Binder variants against an ABM domain-containing protein

The target is a bacterial ABM domain-containing protein. Its binding site is mostly helical, with nonpolar side chains set among histidines and charged residues.

Target sequence: MREHRDKGDPSYYAVIFTSKRTQGDKGYAAMAQHIEELAREQPGFLGIESTQNQQLGITISYWSSLEAIKAWREHPAHKVAQKRGKNEWYKYYAVRICKVESERFFEAN

Starting minibinder, 88 residues: DLDRELVALVKRLDGRAERYFDEHGASMRVRTRFLPKKSAQLNPLIEEVLATPGLSDAEKFARINQGAQVIFLEEMRRADARIRAEAQ

The two are predicted to dock like this:
């Protein structure tokens, strides 16, 4: 979740990754943790959210620019993980890059 | 496993660059230019070594690590020159 709400930063990008996993972990949990830690350190990274159950996995990452998204897509560590994912972890997945035009927050007492 | 070792290697190199950039006040421009330049050289090296038949995982890692260090030092030298130029 993005933390800042000032008017000087009204738009940003979301990368929506949806997937269906193959059976078994096959090293997925450990690698996913490493990749998320690395993503958090990338220039332009704003946040990440994810959830997964037996039917569907969803990861949304937030970025300040399309250039940051491209640099992350081409990052060598990320490419290693992507290749392994195609070979072992995913039956199928989709990636959607979206521009966030507005946002609204709610927090319960 | 080899994939996790490669991810760890790249993460260590990124960390070394970030510490150097922090210590020398590197602009965001320097930092964002560094990664694509390093990636463009490192990705083909990794792909070539992983596709080489007859190498053990240890041999593959050693070759990638050796090449990655050379690439890193070369790109860090270029980034350092830009840091000094921006300080003018």
């Amino acid at each position: 979740m993005r933390e800042h709400r000032d008017k000087g930063d009204p738009s940003y990008y979301a990368v929506i990754f949806t997937s269906k996993r193959t059976q078994g972990d096959k090293g997925y949990a450990a690698m996913a943790q490493h990749i998320e830690e690395l993503a958090r350190e990338q220039p332009g990274f704003l946040g990440i959210e994810s959830t997964q159950n037996q039917q569907l996995g969803i990861t949304i990452s937030y970025w300040s620019s399309l250039e940051a998204i491209k640099a992350w897509r081409e990052h060598p560590a990320h490419k290693v993980a992507q290749k392994r994912g195609k070979n072992e972890w995913y039956k199928y997945y989709a990636v959607r890059i979206c521009k966030v035009e507005s946002e609204r927050f709610f927090e319960a007492n | 496993d080899l994939d996790r070792e490669l991810v760890a290697l790249v993460k260590r190199l990124d960390g070394r660059a970030e510490r150097y950039f922090d210590e020398h006040g590197a602009s965001m421009r320097v930092r964002t230019r560094f990664l694509p330049k390093k990636s463009a050289q490192l990705n083909p090296l990794i792909e070539e070594v992983l596709a080489t038949p007859g190498l053990s995982d240890a041999e593959k890692f050693a070759r990638i690590n050796q090449g990655a260090q050379v690439i890193f030092l070369e790109e860090m030298r270029r980034a350092d020159a830009r840091i000094r130029a921006e300080a003018q």

All structures and binding effects here are computed, not measured. Each round mutates the binder that ranks highest so far, the running best, and is compared with it.

1. R4→L replaces an arginine in binder helix 1 that only grazes target A30, M31 and R84. The predicted outcome is a large gain in binding. L4 settles against target A30 and M31, and binder K11 gains a hydrogen bond to target H34. Leucine probably suits this nonpolar patch, and it removes a positive charge near target R84. The mutation is carried forward.

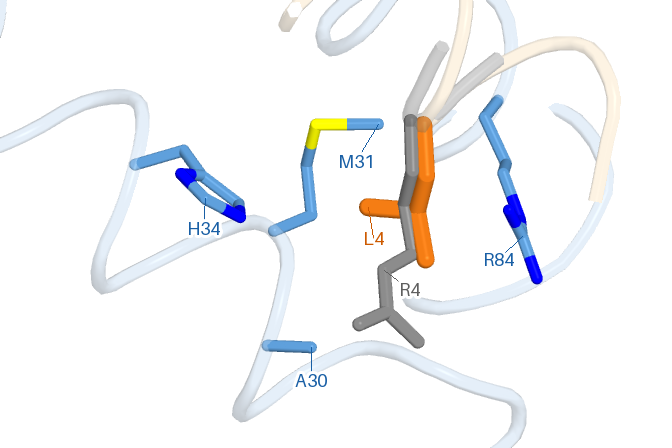
R4→L, with the old side chain gray, the new one orange, and target A30, M31, H34 and R84 blue. Throughout, dashed lines are the polar contacts of just the one model drawn; only those that persist from model to model count as bonds in the text.

2. D3→L + R31→M changes an aspartate that lies against target V80 and forms a salt bridge with R84, and a helix 2 arginine that brushes target P43. Given this pair, predicted binding drops sharply. The variant cannot be placed reliably on the target. Losing the salt bridge is a plausible cause, though neither mutation is tested alone.

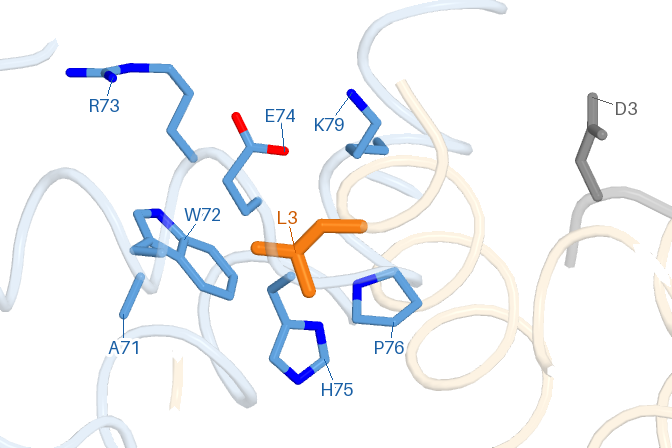
D3→L, with the variant laid onto the earlier pose and target residues A71 to P76 and K79 drawn.

3. K11→T + N43→L alters two polar residues. K11 hydrogen-bonds to target H34, pairs with E37 and touches L38, while N43, in helix 2, hydrogen-bonds to the backbone of target E74 and rests on P76 and K79. Bearing these substitutions, the binder is predicted to bind much less strongly. No dependable pose emerges, perhaps because both helices lose polar anchors at once.

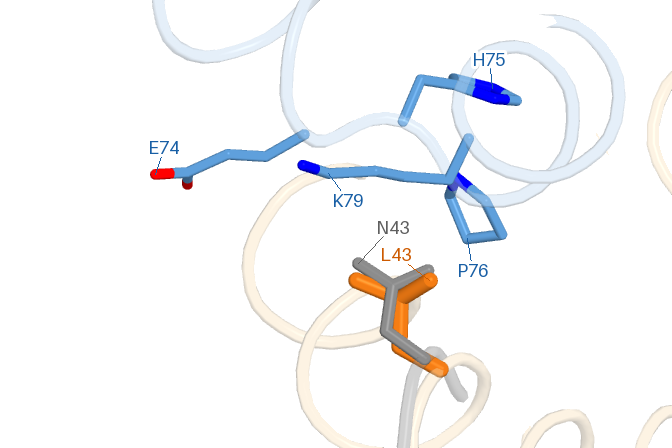
N43→L beside target E74, H75, P76 and K79.

4. N43→D changes only the asparagine bonded to the target E74 backbone. The computed outcome is a large loss of binding, with the binder's placement uncertain. Aspartate has nearly the same shape but cannot donate a hydrogen bond, and its charge is probably unwelcome beside a backbone carbonyl.

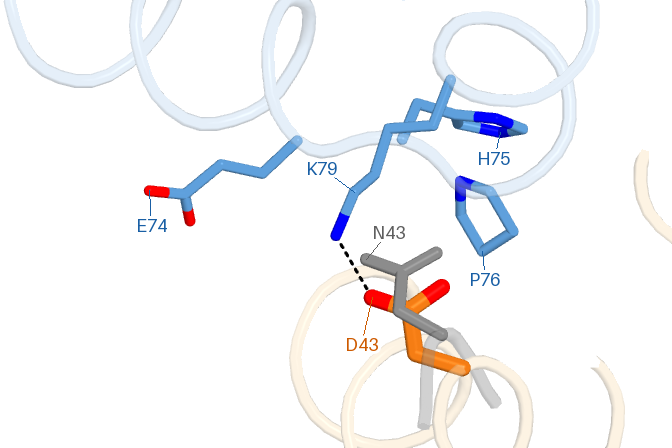
N43→D with target E74, H75, P76 and K79.

5. V10→I + E18→L changes a valine resting on target P76 and A77, and a helix 1 glutamate with no persistent contact. Predicted binding rises, and both mutations are kept. I10 holds the same partners and L18 lies against target E41, while binder K11 and D14 add packing with target E37 and L38, respectively. A fuller fit at position 10 or removal of an acid near target E41 could each contribute.

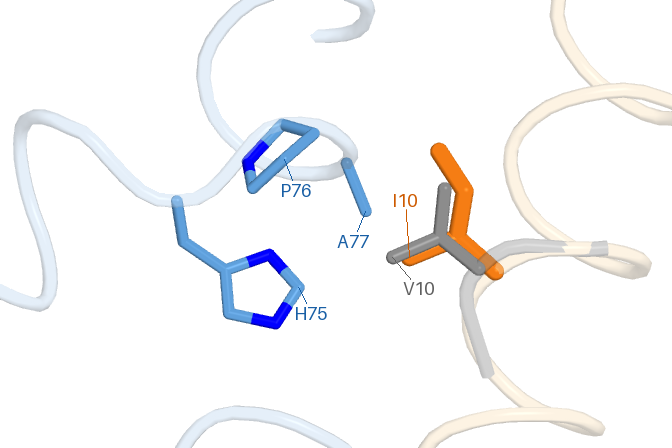
V10→I beside target H75, P76 and A77.

6. I10→Y + S39→W puts aromatic rings at two positions touching target P76, with I10 also reaching A77. With these substitutions, the binder is expected to bind far less strongly. Y10 keeps its partners, W39 meets target H75 and P76, and binder I46 reaches P76. However, binder L4, K11 and L42 lose packing with target A30, E37 and P76, respectively, suggesting that the added bulk disturbs how the helices sit.

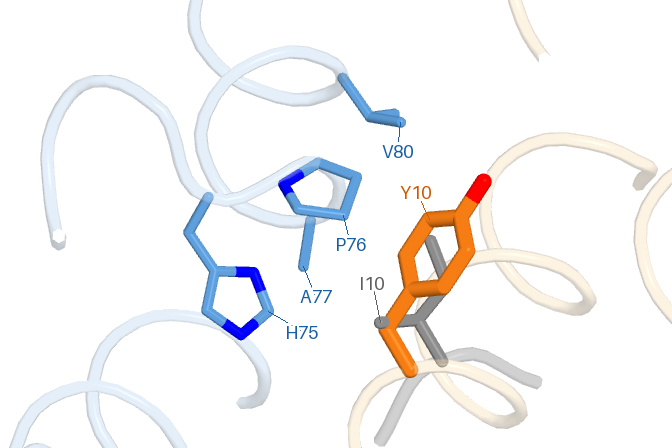
I10→Y with target H75, P76, A77 and V80.

7. A8→L + T32→K replaces a helix 1 alanine with no lasting contact and a helix 2 threonine lying on target P43. The modelled outcome is a gain in binding, and this variant becomes the running best. L8 packs against target H34, while K32 stays on P43. Binder V7 trades target H34 for I35, and binder L4 loses target A30. The new leucine contact is a likely contributor, but the pair does not isolate it.

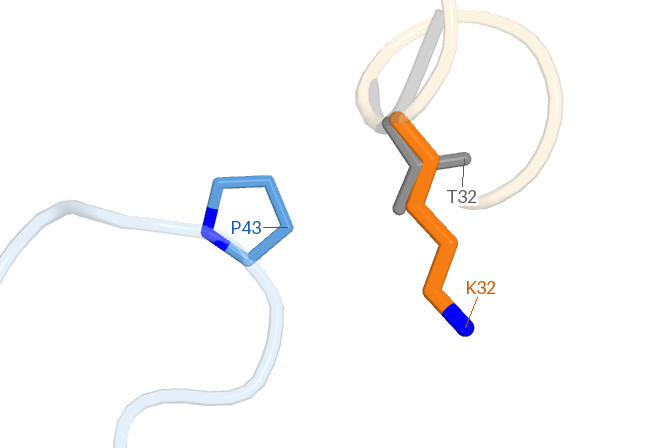
T32→K next to target P43.

8. K32→E + L73→A reverses the charge beside target P43 and trims a helix 3 leucine that has no regular target partner. Predicted binding stays about level, so the running best stands. E32 still touches target P43, and A73 gains no contact. Position 32 seems to supply packing with little regard to charge.

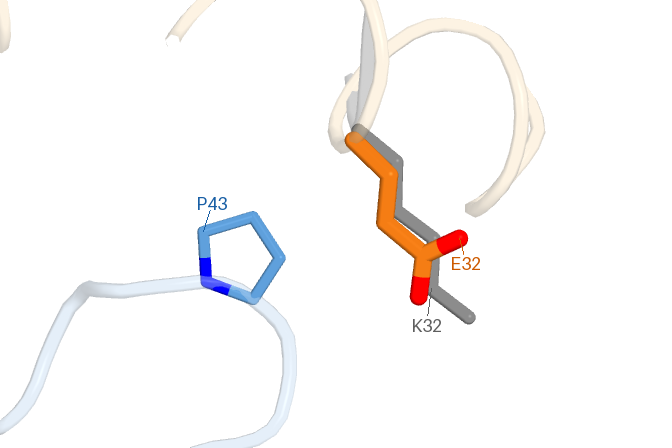
K32→E next to target P43.

9. L8→N + D14→L changes the leucine on target H34 and a helix 1 aspartate that touches target L38 and hydrogen-bonds to H75. Bearing both, the binder is predicted to bind much more weakly. The new side chains only skim those partners, and binder V7, K11 and L18 lose packing with target I35, E37 and E41, respectively. Helix 1 appears to loosen without the hydrogen bond and the L8 packing.

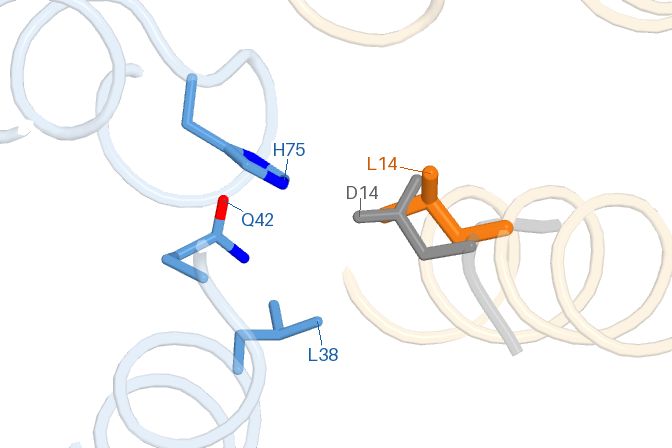
D14→L with target L38, Q42 and H75.

10. D3→S + D14→S shortens the aspartates that engage target R84 and H75, respectively. The predicted outcome is a large loss of binding. There is no trustworthy pose to inspect, but serine lacks the charge and probably the reach to replace these carboxylates.

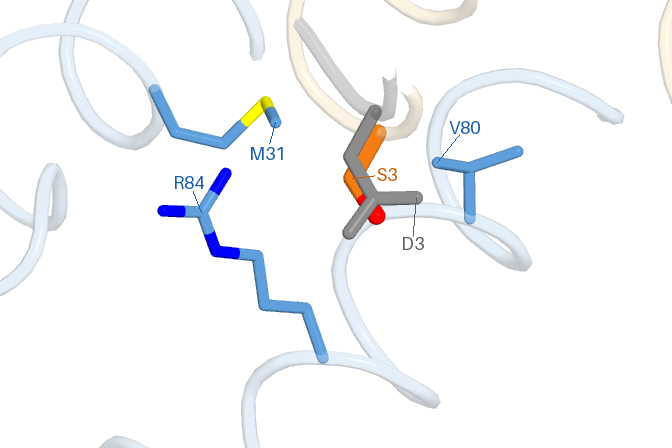
D3→S, with the variant laid onto the earlier pose and target M31, V80 and R84 drawn.

11. D1→L + N43→V replaces the N-terminal aspartate paired with target R84 and the asparagine bonded to target E74. Computed binding drops steeply. L1 hardly reaches target R84, and V43 keeps its packing with target P76 and K79 but loses the hydrogen bond. Binder K11 also loses packing with target E37. Nonpolar contact seems a poor substitute for these polar links.

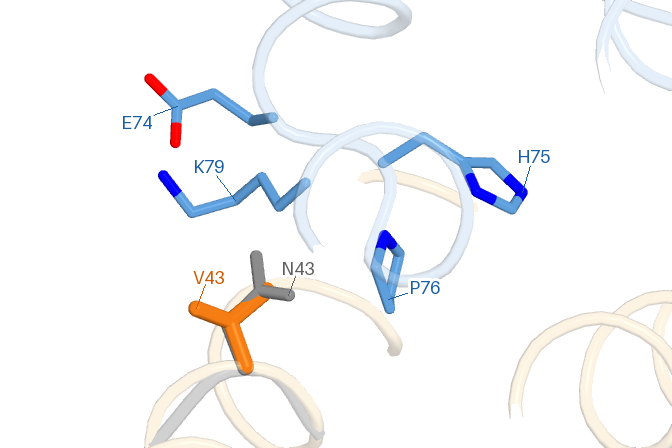
N43→V beside target E74, H75, P76 and K79.

12. L18→R + L42→A changes the leucines lying against target E41 and P76, respectively. So substituted, the binder is expected to bind much less strongly. Yet R18 forms a salt bridge with target E41, binder S39 hydrogen-bonds to target H75, and binder P36 meets target A71. A42 scarcely reaches target P76, and that lost packing may outweigh the gains, though the contacts do not settle it.

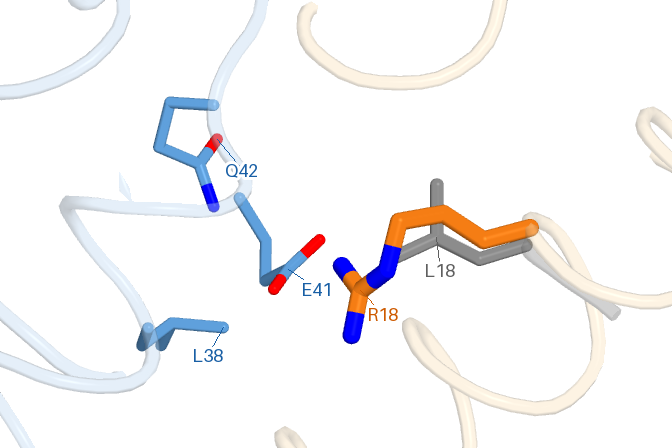
L18→R with target L38, E41 and Q42.

13. L42→F + N43→E alters neighbours on target P76, including the hydrogen-bond partner of target E74. The modelled outcome is a large loss of binding. F42 stays on target P76, while E43 leaves E74 and P76 and forms a salt bridge with target K79. That ion pair probably cannot replace the backbone bond, although the larger ring may also carry a cost.

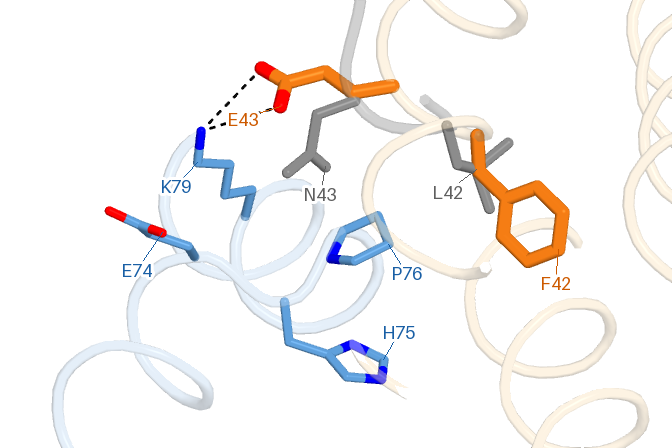
L42→F + N43→E with target E74, H75, P76 and K79.

14. L18→H + S39→K changes the leucine on target E41 and the serine on target P76. Predicted binding falls markedly. H18 makes only glancing contact, while K39 retains target P76 and pairs with E74. Binder K11 and N43 lose packing with target E37 and K79, respectively. The long lysine may crowd helix 2, and histidine may cover target E41 less well.

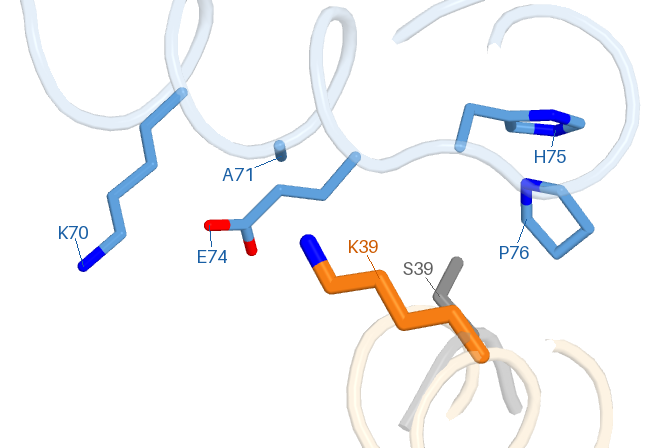
S39→K among target K70, A71, E74, H75 and P76.

15. L35→N replaces a helix 2 leucine resting on target P43. Bearing this substitution, the binder is predicted to bind with essentially unchanged strength, and the mutation is not kept. N35 hydrogen-bonds to target Q42 instead, apparently an even trade along this loop.

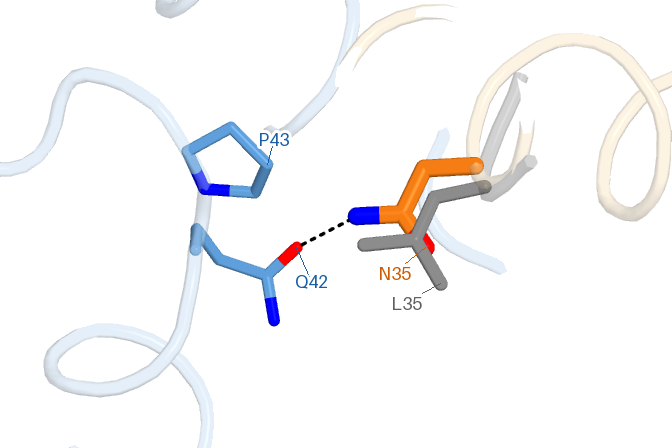
L35→N beside target Q42 and P43.

16. D14→L + S39→P changes the aspartate bonded to target H75 and the serine against target P76. The computed outcome is a loss of binding. P39 keeps its contact, but L14 only brushes target L38 and H75. Binder L4, K11 and L18 lose packing with target M31, E37 and E41, respectively, despite new packing at target H34 and P43. The resemblance to round 9 suggests that D14 helps seat helix 1.

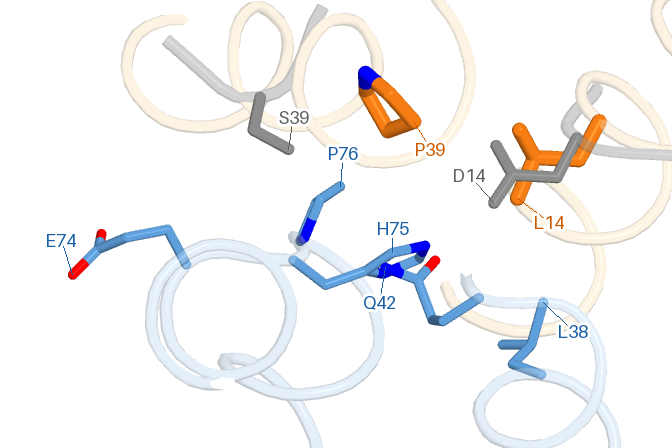
D14→L + S39→P with target L38, Q42, E74, H75 and P76.

17. N43→R puts a long, positive side chain where asparagine meets target E74, P76 and K79. Predicted binding drops heavily. The binder shifts position, and R43 finds no stable partner. Arginine can donate hydrogen bonds, but it is probably too long to reproduce the asparagine's geometry.

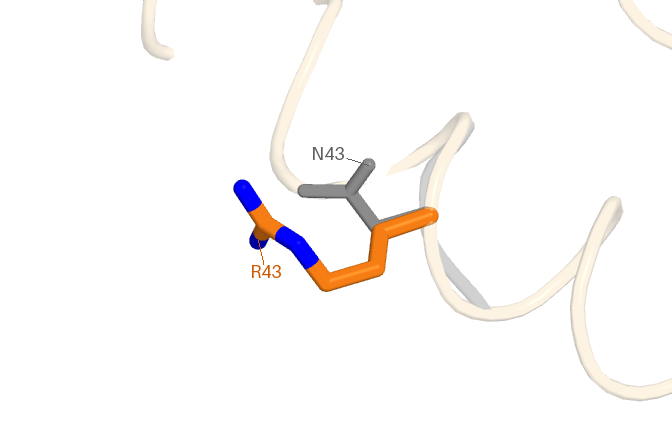
N43→R, with the old binder laid onto the new pose and no target residue near enough to draw.

18. L4→D + K11→A replaces the leucine on target M31 and the lysine spanning target H34, E37 and L38. With both changes, the binder is expected to bind far more weakly. D4 leaves target M31 for a salt bridge with R84, A11 merely grazes target L38, and binder V7 loses target I35. The new ion pair presumably cannot repay the lost packing and polar bonds.

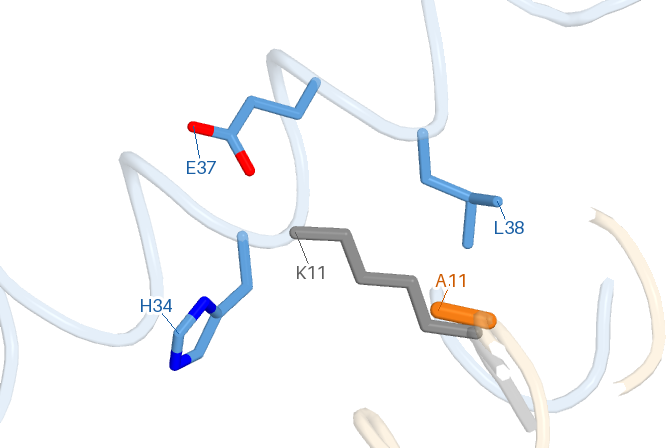
K11→A with target H34, E37 and L38.

19. D1→W + L8→H changes the aspartate paired with target R84 and the leucine on target H34. The predicted outcome is a large loss of binding. W1 makes no sustained contact, although H8 both touches and hydrogen-bonds to target H34. Binder V7 loses target I35, and binder K11 shifts its packing from target E37 to H34. The missing salt bridge, this rearrangement or both may be responsible.

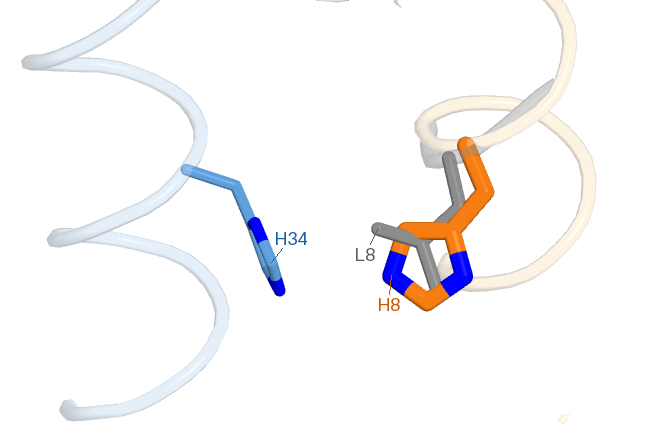
L8→H next to target H34.

The best design overall comes from round 7 and carries R4→L + A8→L + V10→I + E18→L + T32→K. Its modelled interface is confident, and it is predicted to bind far better than the starting design.

Final sequence: DLDLELVLLIKRLDGRALRYFDEHGASMRVRKRFLPKKSAQLNPLIEEVLATPGLSDAEKFARINQGAQVIFLEEMRRADARIRAEAQ

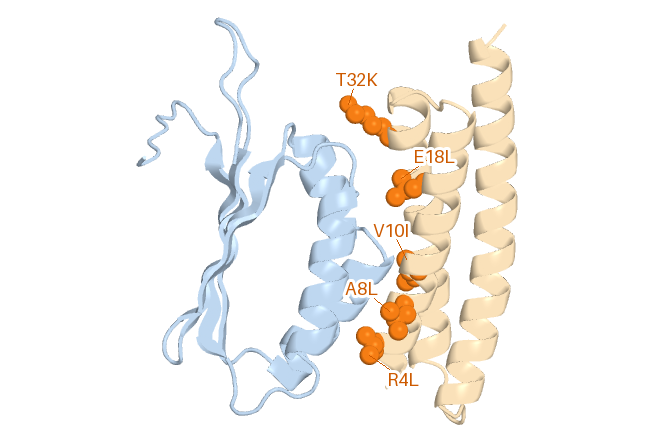
The whole final complex, with the target pale blue, the binder pale orange and side chains that differ from the start as orange spheres.

On binder helix 1, the predictions favor an aliphatic face: L4 on target M31, V7 among target M31, I35, A77 and V80, L8 on target H34, I10 on target P76 and A77, and L18 against target E41. Only the benefit of L4 is isolated. They also favor keeping the polar partners around this face, with D1 and D3 for target R84, K11 for target H34 and E37, and D14 for target H75, though that evidence comes from paired mutations.

On helix 2, the clearest predicted preference is for N43, whose short, neutral amide bonds to the target E74 backbone. Every variant replacing it fares far worse. A small residue at binder position 39 and leucine at 42 appear to suit target P76, whereas position 32 tolerates either charge and 35 accepts asparagine. The predictions argue against crowding target P76 with large side chains, and against giving up established packing or hydrogen bonds for a new salt bridge.